Side chain recognition between a minibinder and molybdopterin synthase

The target was the catalytic subunit of molybdopterin synthase from Pseudomonadota.

Target sequence: MTVTVRIQAEPFDTAGETAVLTGGRADIGAVVAFTGLCRDEGGRLAALELEHYPGMAEAEIGRIAGVAQTRWPILGLTIIHRFGRIGPGEEIVLVLAASAHRQAAFEAASFLMDYLKTHAPFWKREHLKDGTIGAWVEAKEIDDRALERWR

Starting binder sequence: GLREKFEFLRSLPFEEFKKYIKESENLSDEEKELLISQLDRIHEEYGENEMARNIAIAVILVKQGYSLEEVVKVANTSWIPRLFKKHGIKVN

Computed backbone of the complex, before any changes:
């Protein structure tokens, strides 16, 4: 069982992370990868800036990863979330879920993303092309009610 | 008011903010040590971190008697109550 949780400023390499997760083993039959990207609605965005409380993000994401492992027969998980300035089109978050069969991998990845979108301890602000800098707001993208399907 | 006090505390240079905490009459010695140690750790590893500053300000303001609900609103983070619970910080 391998679980990696990283909070980092630098971009990540999805193919490389997948190779690390599956390397040296033959018990994995499915890997689901989800990548969230920075959208530029309307073409006005110069960058999205993300900030977190160091230590808390890792702990909370690690806790949720542990819940996923108790619910599904997961063989490996990798969760990487960026912070700092992120340009339009750049990757923000990676979730890799590896299991013997595809159902567990799909469900675990979906579960983890729903939790990250409602419970990720990140703040965000927008930097616009005209030089405007928005206020810091929570990076909560969906309502807590979206978690009802995982009860 | 609350927002003005929040912005004042947010504007302090790092060492002056820590001095403010150390001299607080509304924080226990244990609360001061907790806040200072977290701020030092985060500053050493990450430098300026607005979330860390805002959470420390939230503790200060709640201990000065401002309501937790209003402080959470001004600091614009719903994580403050969870951090209070995790660290054993009680609302007066």
């Amino acid at each position: 069982m391998t679980v990696t949780v990283r909070i980092q400023a630098e971009p990540f390499d999805t193919a490389g992370e997948t190779a690390v997760l599956t390397g040296g083993r033959a018990d994995i039959g499915a890997v689901v990868a989800f990548t969230g990207l920075c959208r530029d609605e309307g073409g006005r965005l110069a960058a999205l800036e993300l900030e977190h409380y160091p230590g808390m993000a890792e702990a909370e994401i690690g806790r949720i990863a542990g819940v996923a492992q108790t619910r599904w027969p997961i063989l490996g998980l990798t969760i990487i979330h960026r912070f700092g300035r992120i340009g339009p089109g750049e990757e923000i978050v990676l979730v890799l879920a590896a299991s013997a069969h595809r159902q567990a991998a799909f469900e675990a990845a979906s579960f983890l993303m729903d939790y990250l979108k409602t419970h990720a301890p990140f703040w965000k602000r927008e930097h616009l092309k005209d030089g405007t800098i928005g206020a810091w707001v929570e990076a909560k993208e969906i309502d807590d009610r979206a978690l009802e399907r995982w009860r | 008011g609350l927002r003005e006090k929040f912005e004042f505390l947010r504007s302090l240079p790092f060492e002056e903010f820590k001095k403010y905490i150390k001299e607080s009459e509304n924080l226990s010695d244990e609360e001061k040590e907790l806040l200072i140690s977290q701020l030092d750790r985060i500053h050493e590893e990450y430098g300026e971190n607005e979330m860390a500053r805002n959470i420390a300000i939230a503790v200060i303001l709640v201990k000065q008697g401002y309501s937790l609900e209003e402080v959470v609103k001004v600091a614009n983070t719903s994580w403050i109550p969870r951090l209070f619970k995790k660290h054993g910080i009680k609302v007066n």

All structures and binding outcomes described here were computed, and none was tested by experiment.

The first step changed the starting binder in two places, E to Q at position 48 and A to L at position 52. E48, in a loop, had only grazed target E51, while A52, in helix 4, lay against target Y53. The variant was predicted to be a weaker binder than the starting design, which remained the running best. It could not be placed reliably on the target. Leucine may have been too bulky for the space beside Y53, but the effects of the two mutations could not be separated.

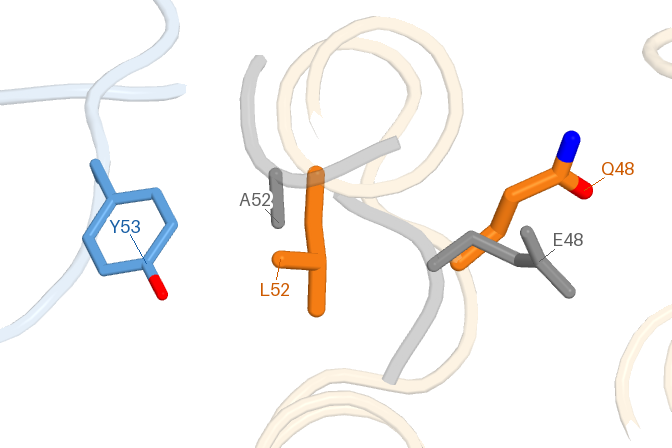
E to Q at position 48 and A to L at position 52 with target Y53, showing old side chains in gray, new ones in orange and target residues in blue. Dashes in these pictures mark polar contacts in a single prediction; the text follows the consensus of the predictions, so the two can differ.

The next step made two loop mutations, T to W at position 77 and S to D at position 78. T77 had rested on target W123, and S78 had formed hydrogen bonds with target E138. In the model, this variant looked like a worse binder than the running best, and its placement was uncertain. Repulsion between aspartate and E138 was one plausible cause, and crowding by the new tryptophan was another.

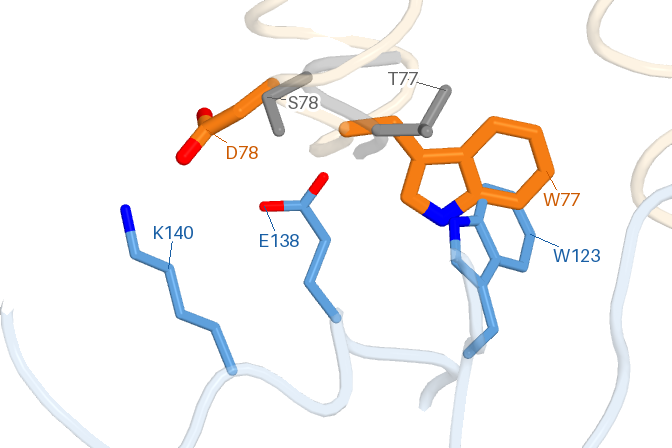
T to W at position 77 and S to D at position 78, laid onto the earlier design's pose, with target W123, E138 and K140.

In helix 3, Y to F at position 46 altered a ring that lay against target P54 and F83. The computed result for binding was a loss relative to the running best, with no dependable bound structure. Only a hydroxyl had been removed, which suggested that it mattered, although the tyrosine's contacts did not reveal why.

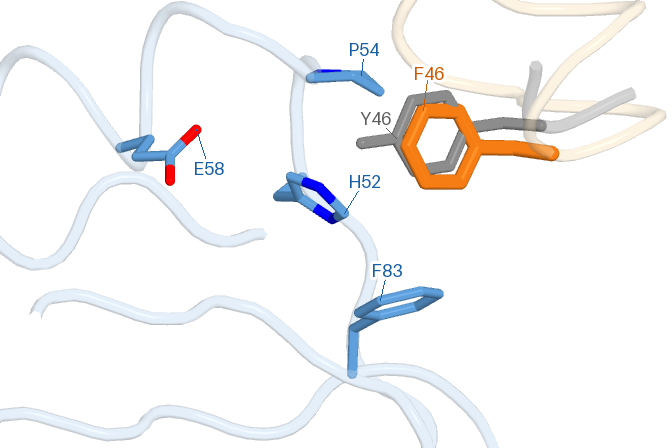
Y to F at position 46, with target H52, P54, E58 and F83.

In helix 6, W to Y at position 79 replaced a side chain that touched target M56, E60, H119, A120 and P121. The mutation appeared inconsequential for predicted binding and was not kept. Tyrosine made a hydrogen bond to the backbone of target A120 and lay against P121, F122, W123 and E138. Binder T77 and R82 gained hydrogen bonds to target E138 and the H119 backbone, respectively, while binder Q38 lost its bond to target Y53. A different aromatic ring apparently supported a different arrangement of similar worth.

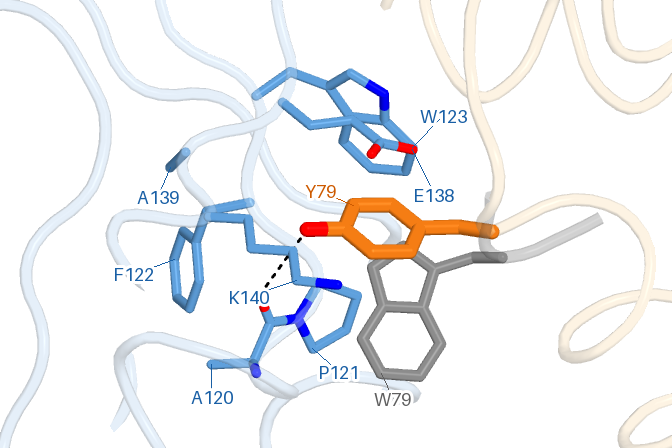
W to Y at position 79, with target A120, P121, F122, W123 and E138.

The following step, W to I at position 79, exchanged the same tryptophan, lying across target M56 and P121, for a branched aliphatic residue. This variant was expected to bind more weakly than the running best. No trustworthy complex emerged, but the comparison with tyrosine suggested that hydrophobicity alone could not replace a broad, flat ring.

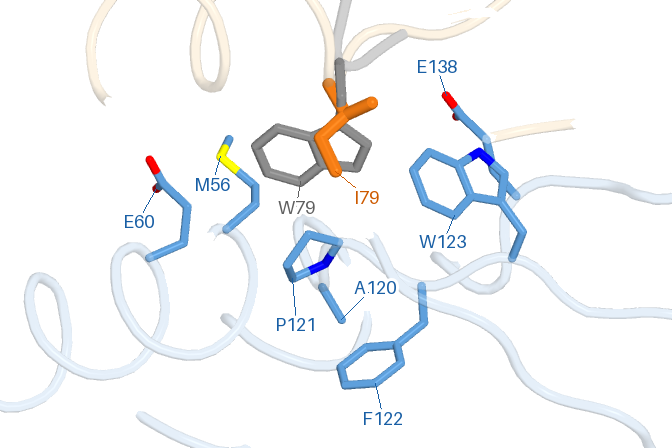
W to I at position 79, with target M56, E60, A120, P121 and W123.

W to R at position 79 then put a positive charge where the tryptophan had touched target E60 and its nonpolar neighbors. The modeled variant looked like a worse binder than the running best and had no well-defined position on the target. Any attraction to nearby acidic residues presumably failed to make up for the missing ring.

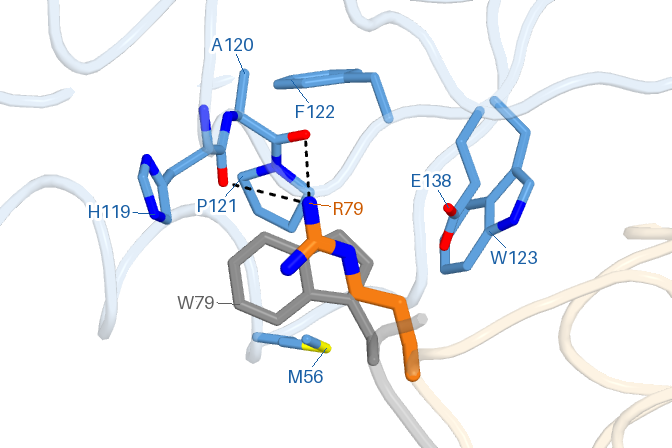
W to R at position 79, with target M56, H119, P121, W123 and E138.

In helix 4, I to F at position 55 enlarged a side chain that met target Y53. The predicted result was a gain in binding, and the variant became the running best. F55 still lay against Y53. Elsewhere, binder M51 picked up contact with target E51, and binder W79 lost touch with target E60 and A120. A phenyl ring probably fitted against the target tyrosine better than isoleucine had.

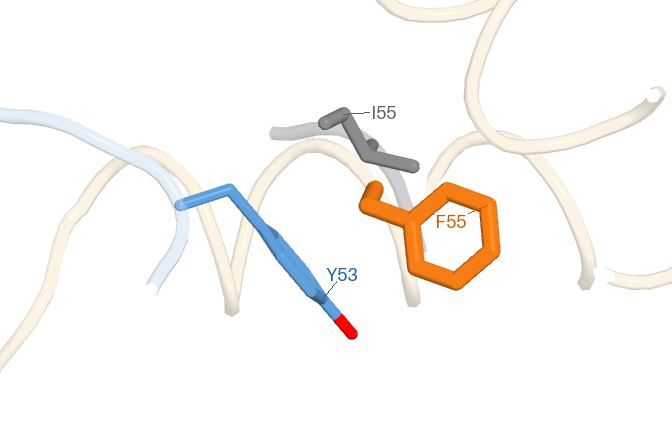
I to F at position 55, with target Y53.

The next step combined N to R at position 49 with M to H at position 51. Loop residue N49 had touched target E51 and hydrogen bonded to the backbone of H52, while M51, in helix 4, sat against target E51, H52 and W123. The pair appeared severely detrimental to predicted binding, and no credible bound arrangement was found. Arginine may have been too long to keep the backbone bond, or histidine too rigid and polar to stand in for methionine.

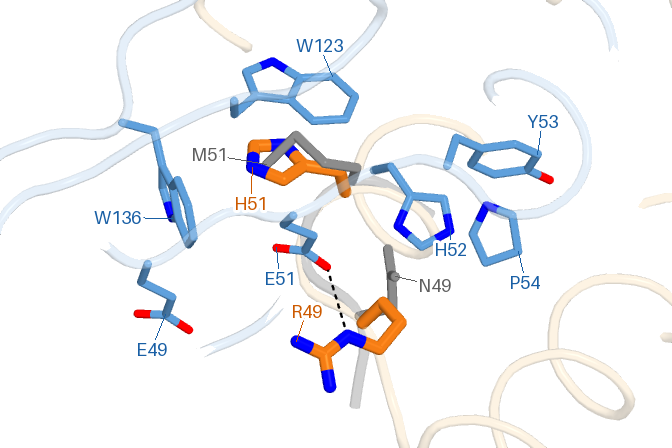
N to R at position 49 and M to H at position 51, with target E51, H52, Y53 and W123.

K to F at position 86, in helix 6, replaced a lysine that only skimmed target G55 and M56. This variant was predicted to be a stronger binder than the running best and took its place. F86 settled onto both residues, and neighboring binder H87 now touched and hydrogen bonded to target Y53. Binder Q38 lost its hydrogen bond to that tyrosine, binder N76 lost one to the backbone of target W136, and binder M51 drew away from target E51. Glycine leaves the surface of a helix open, and a flat ring likely covered this patch better than a flexible, charged chain.

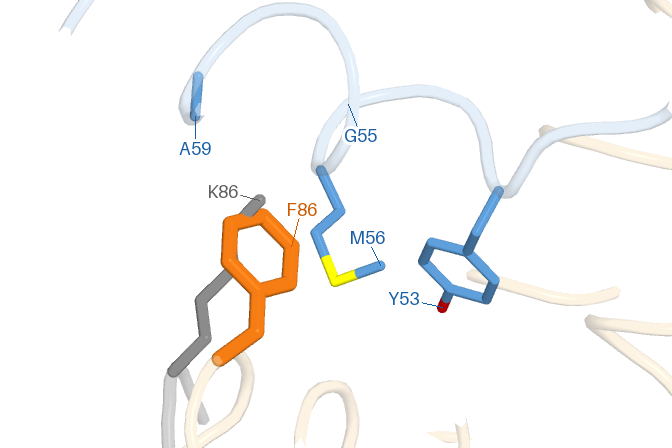
K to F at position 86, with target Y53, G55, M56 and A59.

R to Y at position 41 came together with R to L at position 82. R41, in helix 3, had hydrogen bonded to the backbone of target P54, and R82, in helix 6, had formed a salt bridge with target E60. The variant looked like a better binder in the predictions, and both mutations were carried forward. Y41 merely brushed P54, and L82 rested against E60. Binder Q38 regained its bond to target Y53, while binder E50 gained contact with target W123 and lost its hydrogen bond to W136. Exposed polar interactions compete with water, so those of the arginines may have been worth little, but neither mutation could be credited alone.

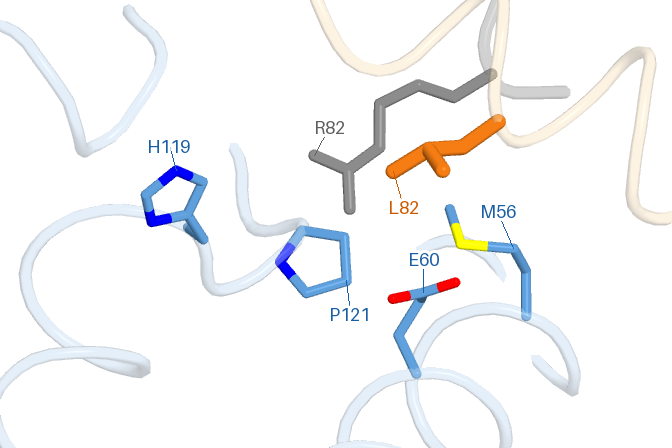
R to L at position 82, with target M56, E60, H119 and P121.

W to A at position 79 removed a ring that by then made only glancing contact with target F122 and W123. Computed binding showed a loss relative to the running best. Alanine touched W123, but binder M51 lost contact with target H52 and F122, and binder E50 traded its contact with W123 for a hydrogen bond to target W136. The tryptophan's own sparse contacts did not explain the loss, so its ring may have helped to position the surrounding interface.

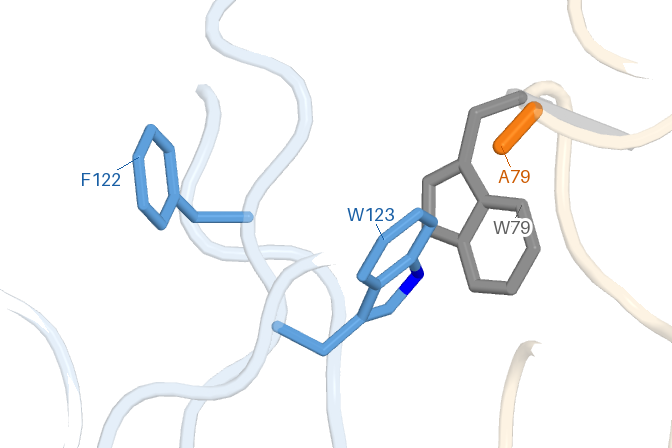
W to A at position 79, with target F122 and W123.

F to Y at position 86 added a hydroxyl to the ring that now covered target G55, M56 and A59. The mutation appeared neutral for modeled binding, and phenylalanine was retained. Tyrosine covered the same residues, which suggested that the ring supplied the useful contact.

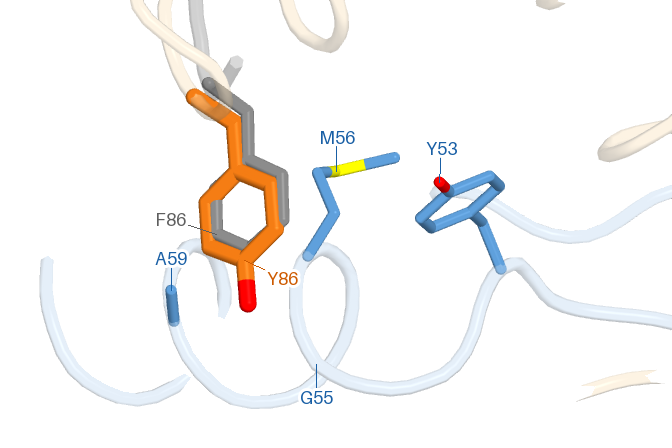
F to Y at position 86, with target Y53, G55, M56 and A59.

Within helix 6, L to P at position 83 was paired with F to E at position 86. L83 had lain against target Y53 and M56, and F86 against target G55, M56 and A59. The variant was predicted to be a far weaker binder than the running best and could not be positioned with any certainty. Proline may have distorted the helix, and glutamate would have brought a charge to a nonpolar patch. Either could have accounted for the loss.

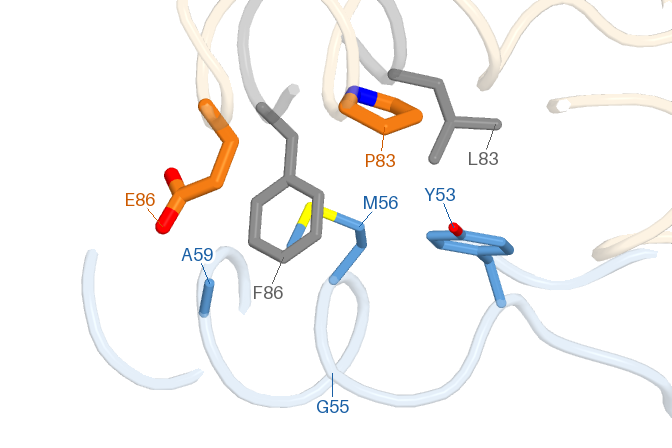
L to P at position 83 and F to E at position 86, with target Y53, G55, M56 and A59.

The next step, L to Y at position 82, replaced the leucine resting on target E60. In the model, the variant looked like neither a better nor a worse binder than the running best, so leucine stayed. Tyrosine touched target M56 and E60 and hydrogen bonded to the latter. Binder W79 also reached both residues, but binder M51 lost target H52 and F122. Gains on one side of the interface may have been offset on the other.

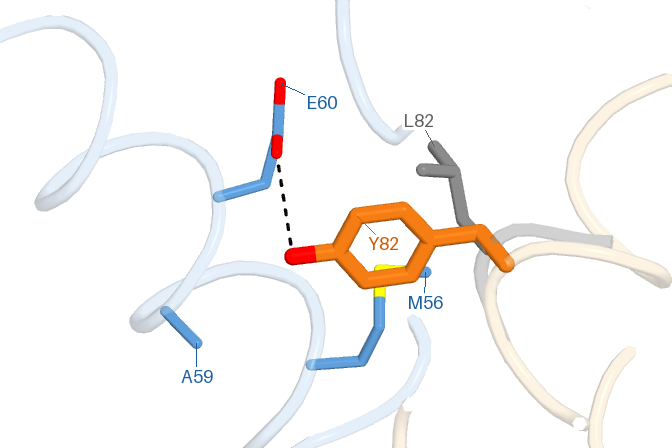
L to Y at position 82, with target M56, A59 and E60.

F to W at position 55 was then combined with N to T at position 76. F55 had lain against target Y53, while loop residue N76 scarcely reached target W123 and E138. The predicted result was a loss of binding relative to the running best. Both new residues kept the same partners, so the contacts offered no explanation. Tryptophan may have been too large beside Y53, or threonine may have suited the loop less well.

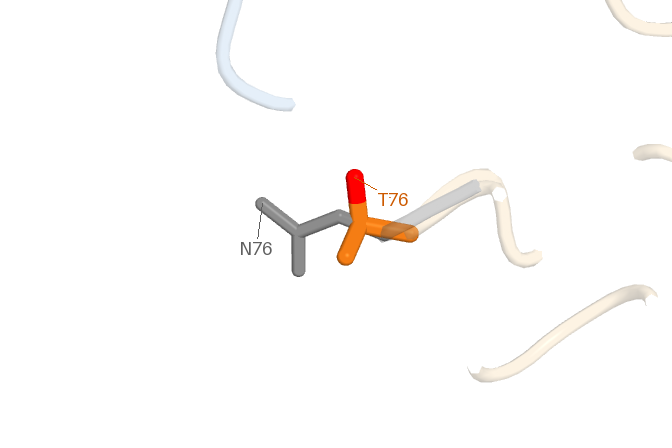
N to T at position 76, with no target residue near enough to be drawn.

Another step joined Y to L at position 46 with E to K at position 50. Y46 had touched target H52, P54 and F83. E50, in helix 4, had lain against target W123 and W136 and used its backbone to hydrogen bond with target E51. The pair appeared detrimental to computed binding. K50 preserved the glutamate's contacts, whereas L46 kept P54 and F83 but lost H52. New contacts from binder L82 to target M56 and from binder F86 to target Y53 did not compensate. Removal of the tyrosine was a plausible cause, given the earlier result with phenylalanine, but the charge reversal could also have contributed.

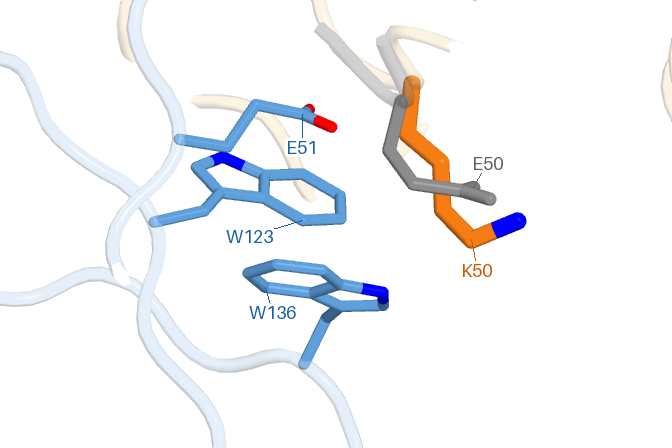
E to K at position 50, with target E51, W123 and W136.

L to S at position 83 put a small polar residue where leucine had met target Y53 and M56. This variant was expected to be a weaker binder than the running best. Serine still touched M56 but no longer reached Y53. Among several shifts elsewhere, binder Y46 lost target H52 and binder M51 lost target F122, while binder L82 gained target M56. Leucine's nonpolar bulk was probably needed to fill the space between Y53 and M56.

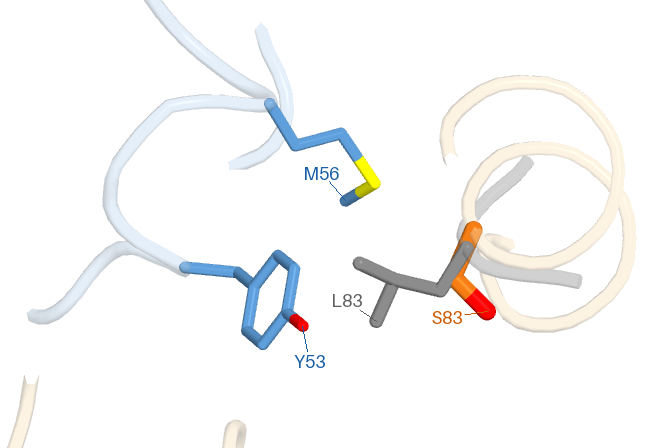
L to S at position 83, with target Y53 and M56.

F to I at position 86 exchanged the ring over target G55, M56 and A59 for a branched side chain. The modeled variant looked like a worse binder than the running best. Isoleucine retained only M56, although binder W79 gained contact with target M56 and a hydrogen bond to the A120 backbone, and binder E50 bonded to target W136. The patch seemed to call for the reach and flatness shared by phenylalanine and tyrosine.

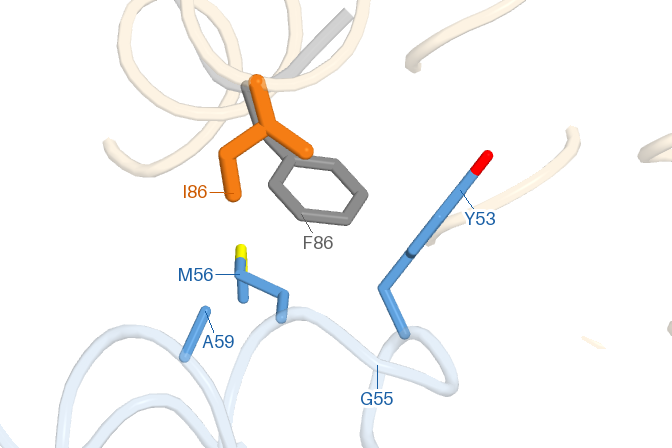
F to I at position 86, with target Y53, G55, M56 and A59.

The best design overall carried R to Y at position 41, I to F at position 55, R to L at position 82 and K to F at position 86. It was predicted to bind far better than the starting design, and its interface was modeled with confidence.

Final binder sequence: GLREKFEFLRSLPFEEFKKYIKESENLSDEEKELLISQLDYIHEEYGENEMARNFAIAVILVKQGYSLEEVVKVANTSWIPLLFKFHGIKVN

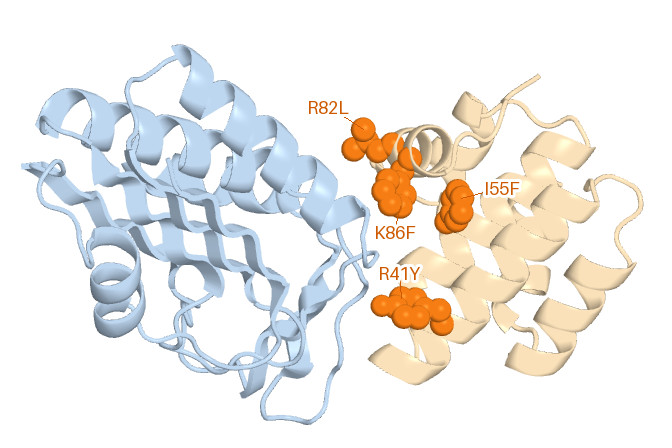
The whole final complex, with the target in pale blue, the binder in pale orange and side chains that differ from the start as orange spheres.

The predictions favored a binder that enclosed target Y53, using I42, M51, A52, F55 and L83 for nonpolar contact and Q38 and H87 for hydrogen bonds. Within this group, phenylalanine was preferred to isoleucine at position 55, and leucine to serine at position 83. The adjoining target patch of G55, M56 and A59 was best covered by phenylalanine or tyrosine at binder position 86. The models also preferred tyrosine at binder position 46, against target P54 and F83, and an aromatic residue at position 79, even when its direct contacts were sparse. Position 82 accepted leucine or tyrosine, with no evident need for a salt bridge. Hydrogen bonds from binder N49, E50 and M51 to target E51 and H52, and from binder S78 to target E138, completed the interface.

The predictions disfavored nonaromatic replacements at binder positions 79 and 86 and a small polar residue at 83. Paired mutations gave less specific warnings against added bulk at 52 or 77, tryptophan at 55 and an acid at 78. The largest predicted losses came from altering N49 and M51 together, and from combining proline at 83 with glutamate at 86.